# Designing a nanobody against the helical face of EsaC

The surface covered here is mostly helical, built from two stretches of the target, the protein EsaC from *Staphylococcus aureus*. One stretch, near the start of the chain, offers Arg4, Leu8, Glu12, Asn15, Arg16, Glu18 and Phe19. The other, near the end, offers Ala94, Ser95, Phe98 and Met102. It is a mixed surface, with greasy patches lying between charged and polar groups.

The target sequence, which may be one domain of the protein, is: MEVRSGYLRKAEQYNRLEFNLSIALDDVESTAKDVQTAKSSANKDSVSVKGKAPNTLYIEKRNLMKQKLEMLGEDIDKNKESLQKAKGIAGEKASEYFNKAMN

The binder is a nanobody, numbered sequentially along the chain shown. The starting sequence is: QVKLQQSGGGLVQPGGSLRLSCAASESIFGFSIMGWYRQAPGNQRELVATIFSSGTTIYADSVKGRFTISRDNAKNTVYLQMNNLEPGDTAVYYCNLIRFPPGEGYSEYWGQGTQVTVSS

The predicted pose of the binder on its target:
């Protein structure tokens, strides 16, 4: 009785963690999509911008933004990978403790 | 006290399909574990499938690939889709809910049972 209750509590704790990590992962994936869209828009502006006759400073600002977007995208990818691993482990632990409660 | 109302059983030929439903009388919002168990005459009650609030599922080996558990939070209902039924699936099926209210411990609830019979 008390051992089963302890295993069920652990299963619930890991299920809660898995659920919260899933929410965080959805947020990171949504952000990754937005950054990719912004990178695509910046690339098109760069290609379609007329020569530098009108404004060289404008081109330099846009290149800096593209660099910042690339760095942000790399950070988001690292966070996404970490969250995916943690979510997977939490799900495995929830199942493991539930199975122990059933035995 | 949560009440679990089951529906959807019956008689079906081998290879057929049935969908079981289990509706809770109160919101099951929050962290909960829902599942389906079955008991044939002369046997112990056995786990068929479990679904966590996270969406993680567990299936008995004997039903993997044939049965699918799902939940509809808006209707406070859990479902068991049973495909390619075999005579060995004949049993009374019970819905189960485990809740973790604030504080210590847990609460466990059982449905009334639904007969599933697979026979020619």
């Amino acid at each position: 009785m008390e051992v089963r209750s302890g295993y069920l509590r652990k299963a619930e704790q890991y299920n809660r963690l898995e659920f919260n990590l899933s929410i965080a992962l959805d947020d990171v994936e949504s952000t990754a999509k937005d950054v990719q869209t912004a990178k695509s828009s910046a690339n098109k502006d760069s290609v379609s911008v007329k020569g530098k006759a009108p404004n060289t400073l404008y081109i330099e600002k846009r290149n800096l933004m593209k660099q910042k977007l690339e760095m942000l995208g790399e950070d988001i990818d690292k966070n996404k990978e970490s969250l995916q691993k943690a979510k997977g482990i939490a799900g495995e632990k929830a199942s493991e403790y539930f199975n122990k409660a059933m035995n | 006290q949560v009440k679990l109302q089951q529906s959807g059983g019956g008689l079906v030929q081998p290879g057929g399909s049935l969908r079981l439903s289990c509706a809770a009388s109160e919101s099951i919002f929050g962290f909960s574990i829902m599942g389906w168990y079955r008991q044939a005459p002369g046997n112990q009650r056995e786990l068929v499938a479990t679904i966590f609030s996270s969406g993680t599922t567990i299936y008995a080996d004997s039903v993997k690939g044939r049965f699918t558990i799902s939940r509809d939070n808006a209707k406070n209902t859990v479902y068991l889709q049973m495909n390619n039924l075999e005579p060995g699936d004949t049993a009374v099926y019970y819905c189960n809910l485990i809740r973790f209210p604030p504080g210590e411990g847990y609460s466990e609830y059982w449905g009334q049972g639904t007969q599933v019979t697979v026979s020619s």

Structures and outcomes alike are computed here; none has been measured in a laboratory.

In the starting model, CDR1 places Phe31 against the target's Arg16 and Phe19, and Ile33 against its Phe98. In CDR2, Phe52 meets Asn15, Ala94 and Phe98, while Ser54 hydrogen-bonds to Asn15 and Glu18. In CDR3, Ile98 and Phe100 lie on Leu8, and Glu108 forms a salt bridge with Arg4. Each candidate below changes the incumbent, the best design so far.

1. The predicted effect of Phe31Tyr (CDR1), Phe52Val (CDR2) and Tyr106Thr (CDR3) together on binding is strongly detrimental, so the starting design remains the incumbent. Before the change, Phe31 rests on the target's Arg16 and Phe19, Phe52 reaches Asn15, Ala94 and Phe98, and Tyr106 hydrogen-bonds to Arg4 while touching Ser5 and Leu8. Afterwards the model finds no placement it trusts, so new contacts cannot be read. Two aromatic rings are lost at once, which may weaken the greasy contact, but the trio does not show which substitution matters.

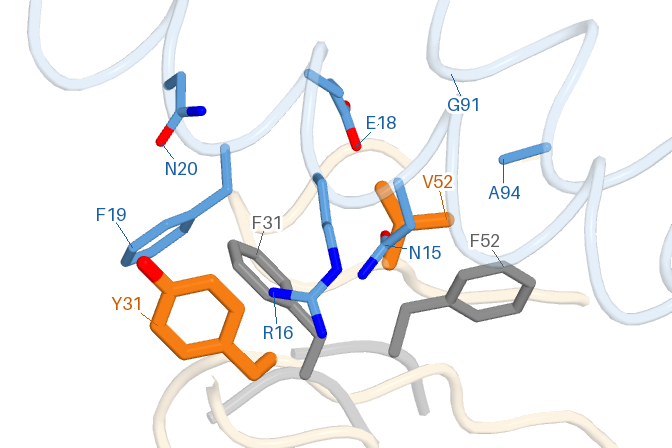
Phe52Val and Phe31Tyr in close-up, with the old side chains gray, the new ones orange and target residues, including Asn15, Phe19 and Ala94, blue. Throughout, dashed lines are the polar contacts of just the one model drawn; only those that persist from model to model count as bonds in the text.

2. Introducing Ser54Ala (CDR2) and Ile98Leu (CDR3) into the binder is predicted to lower its affinity for the target, and the incumbent stays. Ser54 starts with hydrogen bonds to the target's Asn15 and Glu18 and also lies on Phe19; Ala54 keeps only the contact with Glu18. Residue 98 moves its contact from the target's Leu8 to its Phe98. Neighboring Ser53 gains a hydrogen bond to Asn15. Alanine has no hydroxyl, so lost polar contact is a plausible cause, though the pair leaves the blame undivided.

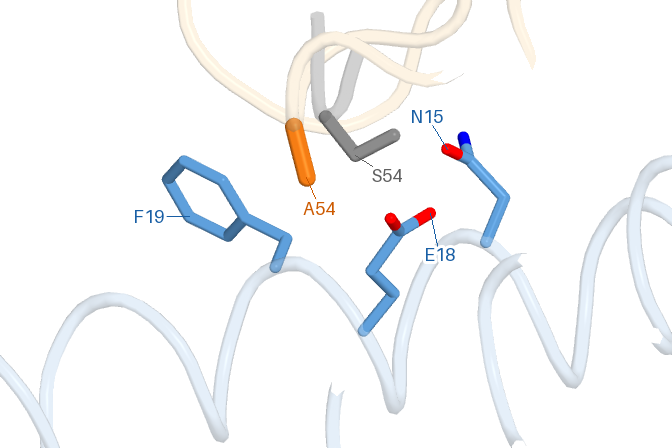
Ser54Ala in close-up, beside the target's Asn15, Glu18 and Phe19.

3. With Ile98Leu (CDR3) in place, the binder is predicted to underperform the incumbent, which is kept. Ile98 sits firmly on the target's Leu8, whereas Leu98 only grazes Leu8 and Phe98. The two side chains are equally greasy and equal in size but differ in shape, so a poorer fit in this pose is the likely reason.

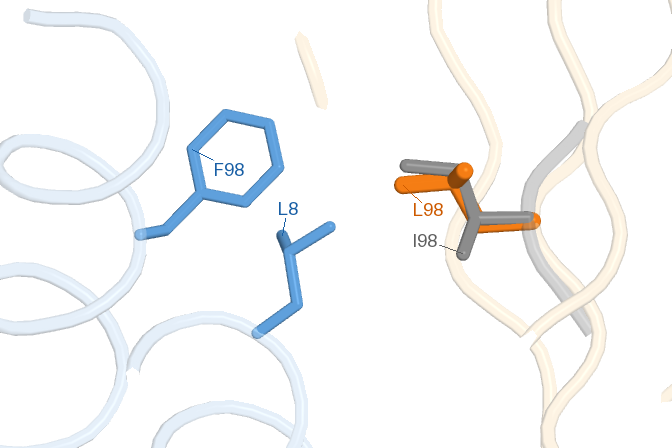
Ile98Leu in close-up, with the target's Leu8 and Phe98.

4. The variant with Phe52Val and Ser54Ala, both in CDR2, shows better predicted binding and becomes the new incumbent. The whole binder shifts on the target. Val52 now lies on Glu18 instead of Asn15, Ala94 and Phe98. Ala54 touches Glu18 and Phe19, and its backbone hydrogen-bonds to Glu18 and Lys87. Ile33 gains Asn15 and Ala94, and Tyr37 gains Phe98, while Thr50 and Ile58 let go of Phe98 and Phe100 lets go of Leu8. Smaller side chains may allow this closer CDR2 approach, but the two substitutions are not separated.

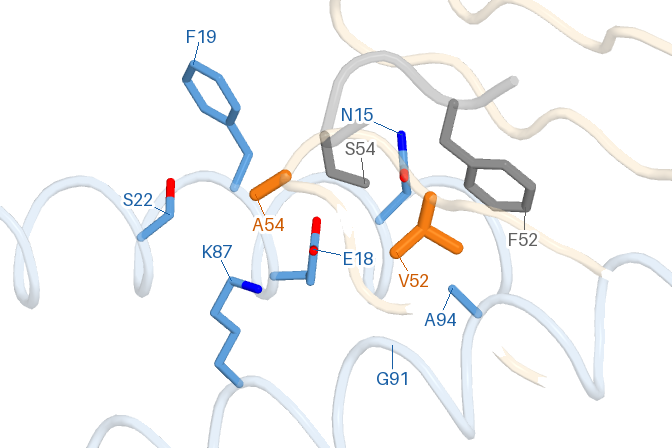
Ser54Ala and Phe52Val in close-up, near the target's Glu18, Phe19 and Lys87.

5. With Thr50Val (CDR2) installed, the binder is predicted to prove a far inferior one, and the incumbent is unchanged. In the shifted pose, Thr50 hydrogen-bonds to the target's Ser95 and lies against it. The model has no trusted placement for the valine version. Valine is close to threonine in size but lacks the hydroxyl, so the missing hydrogen bond is the likely cause.

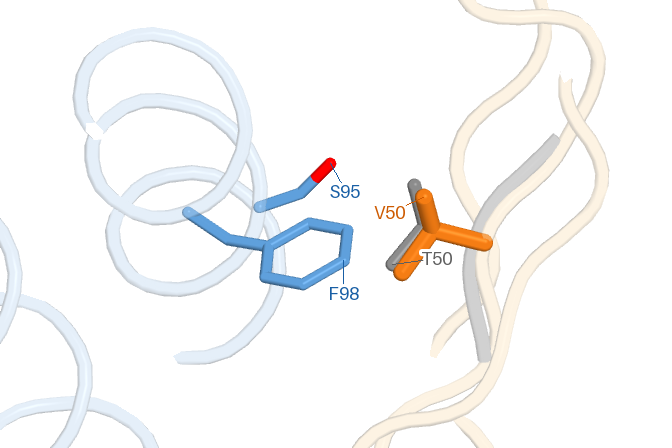
Thr50Val in close-up, laid onto the earlier design's pose, with the target's Ser95 and Phe98.

6. Gly55Phe (CDR2), compared with the incumbent, is predicted to reduce affinity for the target, and it is not carried forward. Gly55 offers a backbone hydrogen bond to Glu18. Phe55 gives that up for contact with Glu18, Ser22 and Lys87, and the pose shifts. Phe31 gains Asn15, Thr50 gains Phe98, and the backbone of Val52 gains a hydrogen bond to Asn15, but Ile33 loses Asn15 and Ala94, and Tyr37 loses Phe98. A bulky ring in glycine's place probably forces the rearrangement.

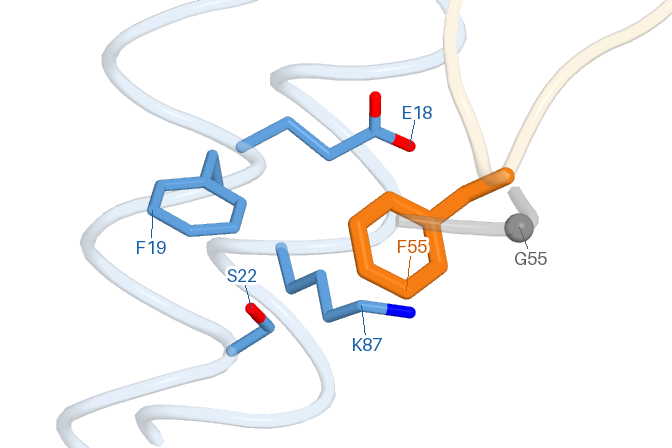
Gly55Phe in close-up, with the target's Glu18, Phe19, Ser22 and Lys87.

7. The predicted effect of Phe31Arg (CDR1) and Phe100Tyr (CDR3) on binding is strongly detrimental, and the incumbent holds. Phe31 lies on the target's Arg16 and Phe19, and Phe100 on its Ala11 and Glu12. With both changed, the model settles on no reliable pose. An arginine beside the target's Arg16 would bring two positive charges together, a possible contributor, but the tyrosine's share is unknown.

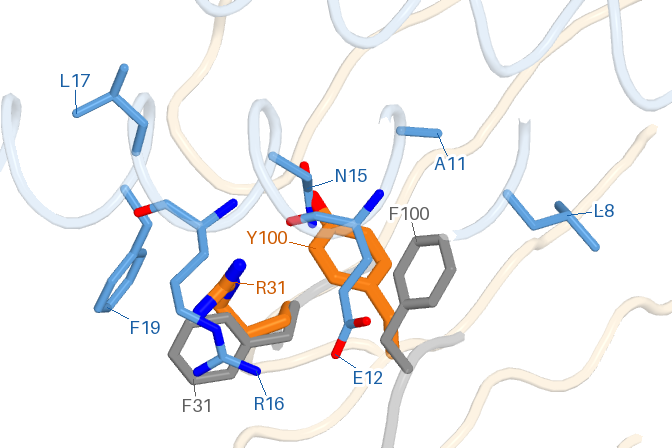
Phe100Tyr and Phe31Arg in close-up, laid onto the earlier design's pose, near the target's Ala11, Glu12, Arg16 and Phe19.

8. Introducing Ile33Trp (CDR1) and Tyr106Asp (CDR3) into the binder is predicted to lower its affinity for the target by a wide margin, so the incumbent stays. Ile33 nestles among the target's Asn15, Ala94 and Phe98, and Tyr106 lies on Leu8. No dependable pose emerges for the pair. Tryptophan is much larger than isoleucine, and aspartate puts a charge near a greasy leucine; either could hurt, and this candidate cannot say which does.

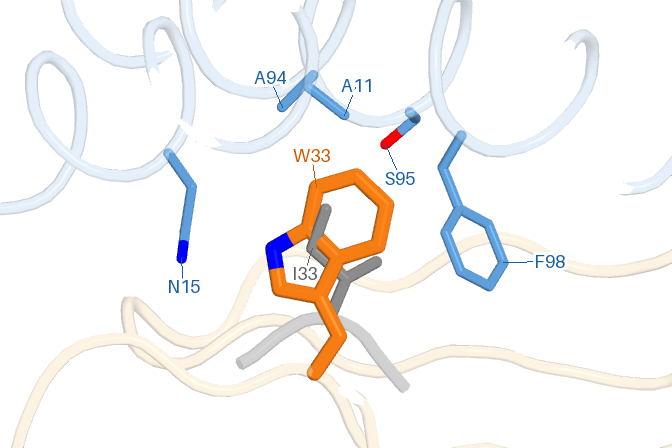
Ile33Trp in close-up, with the target's Ala11, Asn15, Ala94, Ser95 and Phe98.

9. With Ser53Gly, Thr56Pro and Ile58Glu in place, all in CDR2, the binder is predicted to underperform the incumbent badly, and none is kept. Ser53 hydrogen-bonds to the target's Asn15 and Glu18 and touches Phe19. Thr56 hydrogen-bonds to Glu18 and Lys87 and touches Gly91. Ile58 covers Gly91, Glu92 and Ser95. The triple variant has no trusted pose. Glutamate at 58 would set a negative charge near the target's Glu92, one possible problem among three untangled changes.

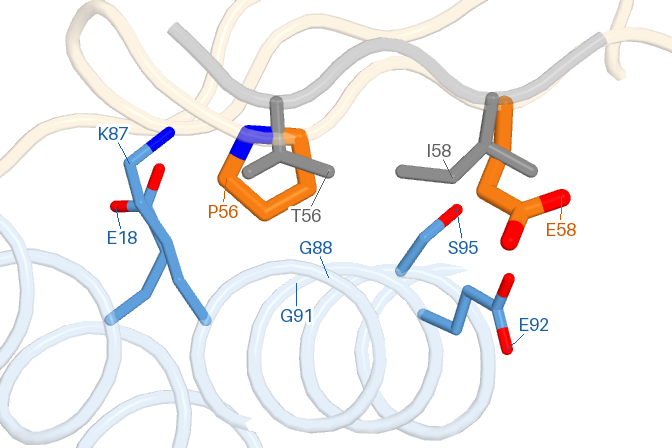
Thr56Pro and Ile58Glu in close-up, laid onto the earlier design's pose, near the target's Glu18, Lys87, Glu92 and Ser95.

10. The Met34Val variant (CDR1) shows better predicted binding and becomes the new incumbent. Met34 has no lasting contact with the target, and Val34 only brushes Phe98. The gains lie nearby: framework Leu47 now rests on Phe98, and Val52 on Gly91. The smaller side chain may let its neighbors settle differently, but the direct contacts do not explain the result.

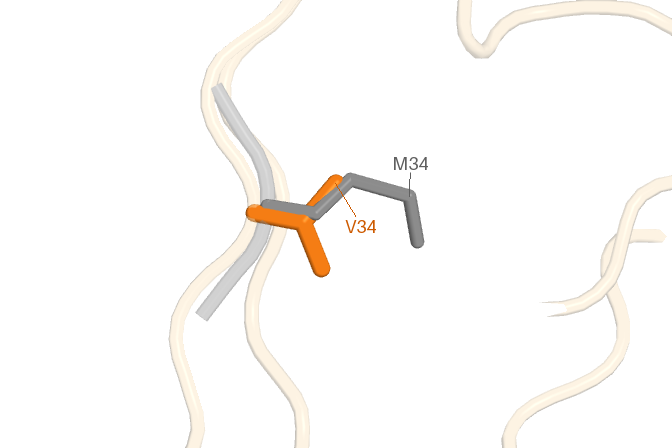
Met34Val in close-up, with no target residue close enough to be drawn.

11. With Phe31Tyr (CDR1) and Ala54Lys (CDR2) installed, the binder is predicted to prove a far inferior one, and the incumbent remains. Locally little is lost: Tyr31 touches the target's Arg16 as well as Phe19, and Lys54 keeps its backbone hydrogen bonds to Glu18 and Lys87 and adds contact with Ser22. Elsewhere, Ile33 loses Ala11, Leu47 loses Phe98, and the backbone of Ser53 loses its hydrogen bond to Asn15. Lysine's positive charge near the target's Lys87 may be unwelcome, though the pair is not resolved here.

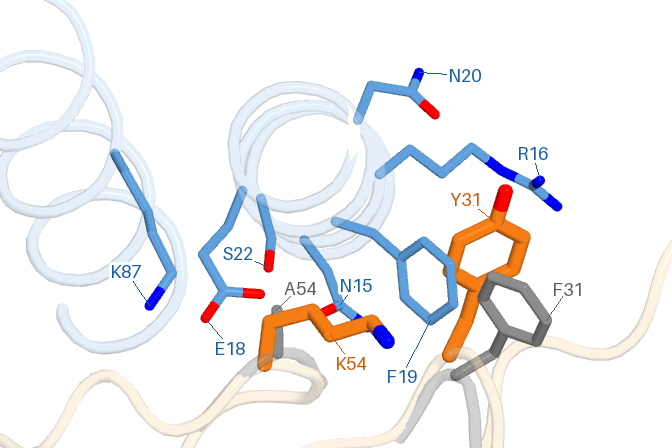
Ala54Lys and Phe31Tyr in close-up, near the target's Arg16, Glu18, Phe19 and Lys87.

12. Phe100Thr (CDR3), compared with the incumbent, is predicted to reduce affinity for the target greatly, and it is dropped. Phe100 spans the target's Ala11 and Glu12; Thr100 reaches only Glu12. Pro102 picks up Arg16, but Phe31 loses Phe19, Ile33 loses Ala94 and Leu47 loses Phe98. Threonine is smaller and more polar, so the loss of a large greasy ring is the likely cause.

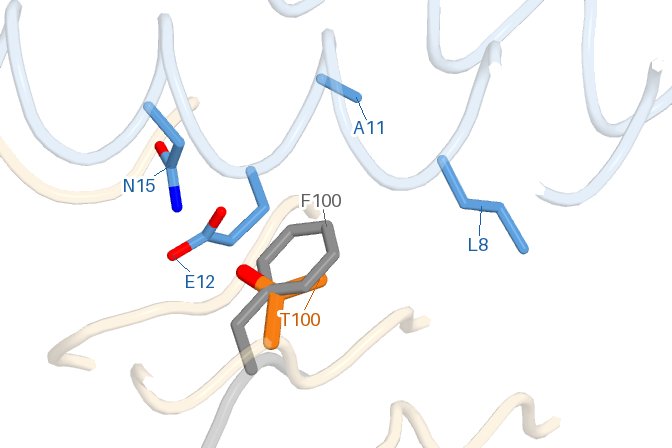
Phe100Thr in close-up, with the target's Leu8, Ala11, Glu12 and Asn15.

13. The predicted effect of Asn96Gly, Ile98Leu and Pro102Arg, all in CDR3, on binding is favorable, and the trio becomes the new incumbent. Asn96 lies on the target's Phe98 and Met102, which Gly96 merely grazes. Leu98 holds the same three partners as Ile98 did: Leu8, Phe98 and Met102. Residue 102 has no lasting target contact before or after. Framework Arg45 gains a hydrogen bond to Asn103, while Thr56 loses one to Lys87. These small changes do not clearly explain the gain, and no single substitution can claim it.

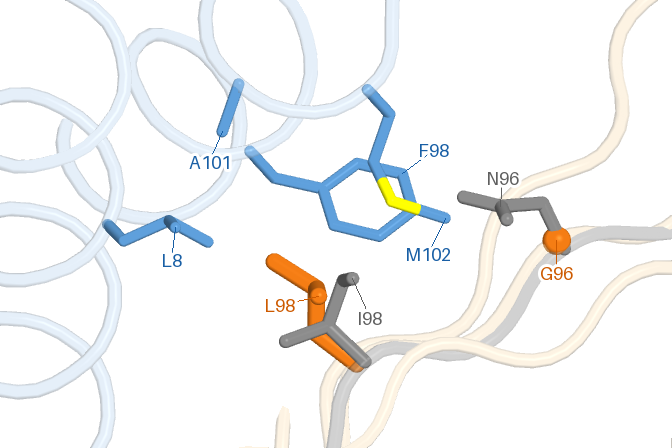
Ile98Leu and Asn96Gly in close-up, near the target's Leu8, Phe98, Ala101 and Met102.

14. Introducing Phe31Val (CDR1) into the binder is predicted to keep its affinity for the target about the same, so the incumbent is retained. Phe31 lies on the target's Arg16 and Phe19, while Val31 only skims Asn15. The ring's contacts seem to add little at this edge of the interface.

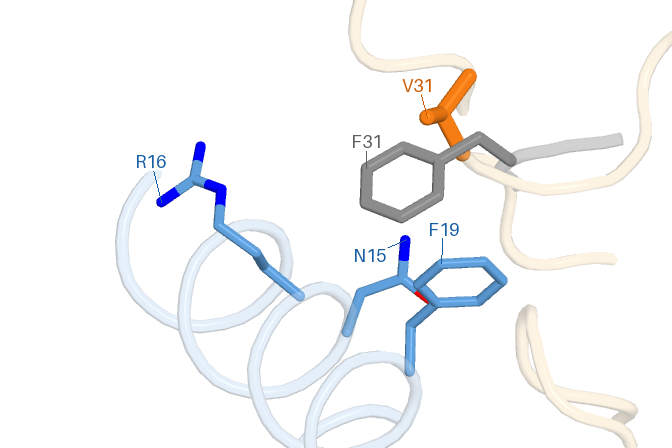
Phe31Val in close-up, with the target's Asn15, Arg16 and Phe19.

15. With Phe31Tyr (CDR1) in place, the binder is predicted to roughly match the incumbent, which stays. Tyr31 keeps the target's Phe19 but loses Arg16. Tyrosine preserves the aromatic ring, which probably makes this a mild change.

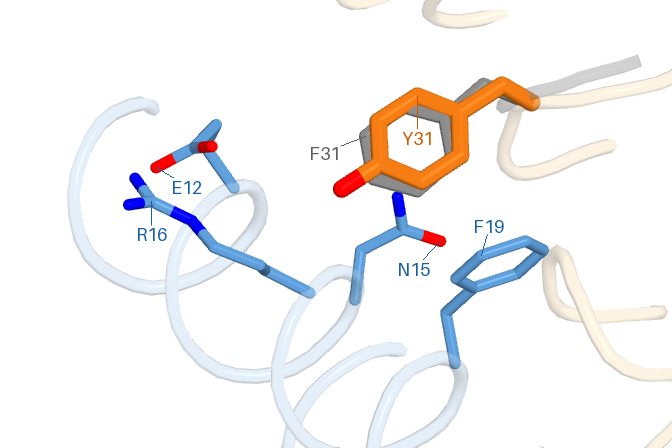
Phe31Tyr in close-up, with the target's Glu12, Asn15, Arg16 and Phe19.

16. The Tyr106Thr variant (CDR3) shows essentially unchanged predicted binding, and the incumbent is kept. Tyr106 rests on the target's Leu8; Thr106 has only faint contact with Leu8 and Glu12. The tyrosine's larger surface therefore appears dispensable in this pose.

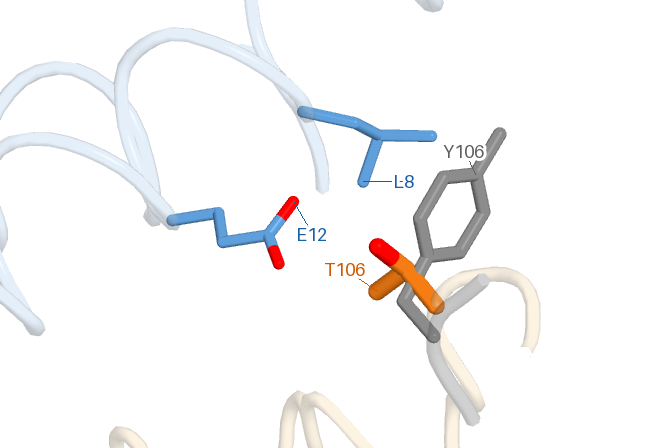
Tyr106Thr in close-up, with the target's Leu8 and Glu12.

17. With Ser53Asn and Ile58Ser (CDR2) and Glu108Trp (CDR3) installed, the binder is predicted to prove an inferior one, and the incumbent stands. Asn53 keeps a backbone hydrogen bond to the target's Asn15 but loses the one to Glu18. Ser58 only grazes Gly91, Glu92 and Ser95, where Ile58 sat firmly. Trp108 covers Leu8 and Met102 but ends the salt bridge with Arg4. Arg45 also loses its hydrogen bonds to Met102 and Asn103. New contacts from Thr50, Thr56 and Tyr106 do not make up the difference. An uncharged tryptophan cannot replace glutamate's salt bridge, a likely part of the loss, but the three changes stay entangled.

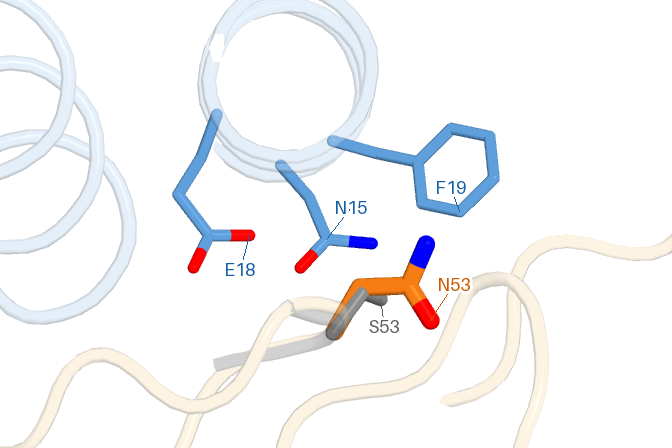
Ser53Asn in close-up, with the target's Asn15, Glu18 and Phe19.

The best design overall is the incumbent from candidate 13, carrying Met34Val, Phe52Val, Ser54Ala, Asn96Gly, Ile98Leu and Pro102Arg. It is predicted to bind far better than the start, in a confidently modelled pose. Its sequence is: QVKLQQSGGGLVQPGGSLRLSCAASESIFGFSIVGWYRQAPGNQRELVATIVSAGTTIYADSVKGRFTISRDNAKNTVYLQMNNLEPGDTAVYYCGLLRFPRGEGYSEYWGQGTQVTVSS

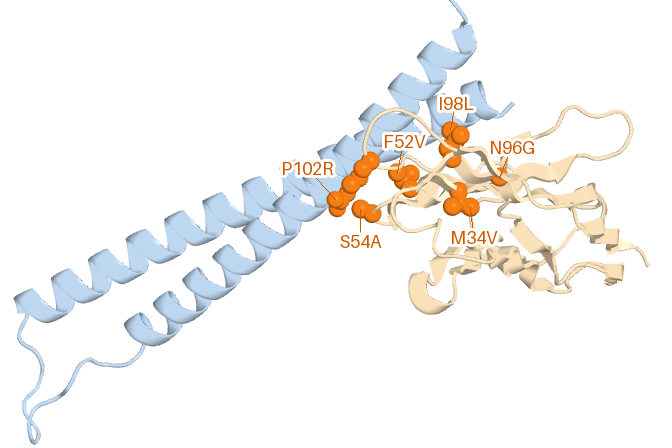
The whole final complex, with the target pale blue, the binder pale orange and the side chains that differ from the start shown as orange spheres.

What does this target want from a binder? The predictions favor a compact, polar-edged CDR2. Thr50 should keep its hydroxyl for the target's Ser95, and Gly55 should stay small beside Glu18. Valine at 52 and alanine at 54 work well as a pair, though neither is proven alone. Ser53, Thr56 and Ile58 make many contacts and are best left as they are, although they were only changed in groups.

Around the target's Leu8, Ala11 and Phe98, the predictions favor greasy side chains: Ile33, a large Phe100, and isoleucine or leucine at 98, where the better choice seems to depend on the surrounding design. Valine at 34 helps without much direct contact. Glu108 is worth keeping for its salt bridge with Arg4, with the caution that its replacement was never tested alone.

Positions 31 and 106 are more forgiving: in the latest design, Phe31 tolerates valine or tyrosine, and Tyr106 tolerates threonine. The predictions advise against bulk at 55 and a small polar residue at 100. They also cast suspicion, without isolating it, on positive charge at 31 or 54 and negative charge at 58 or 106.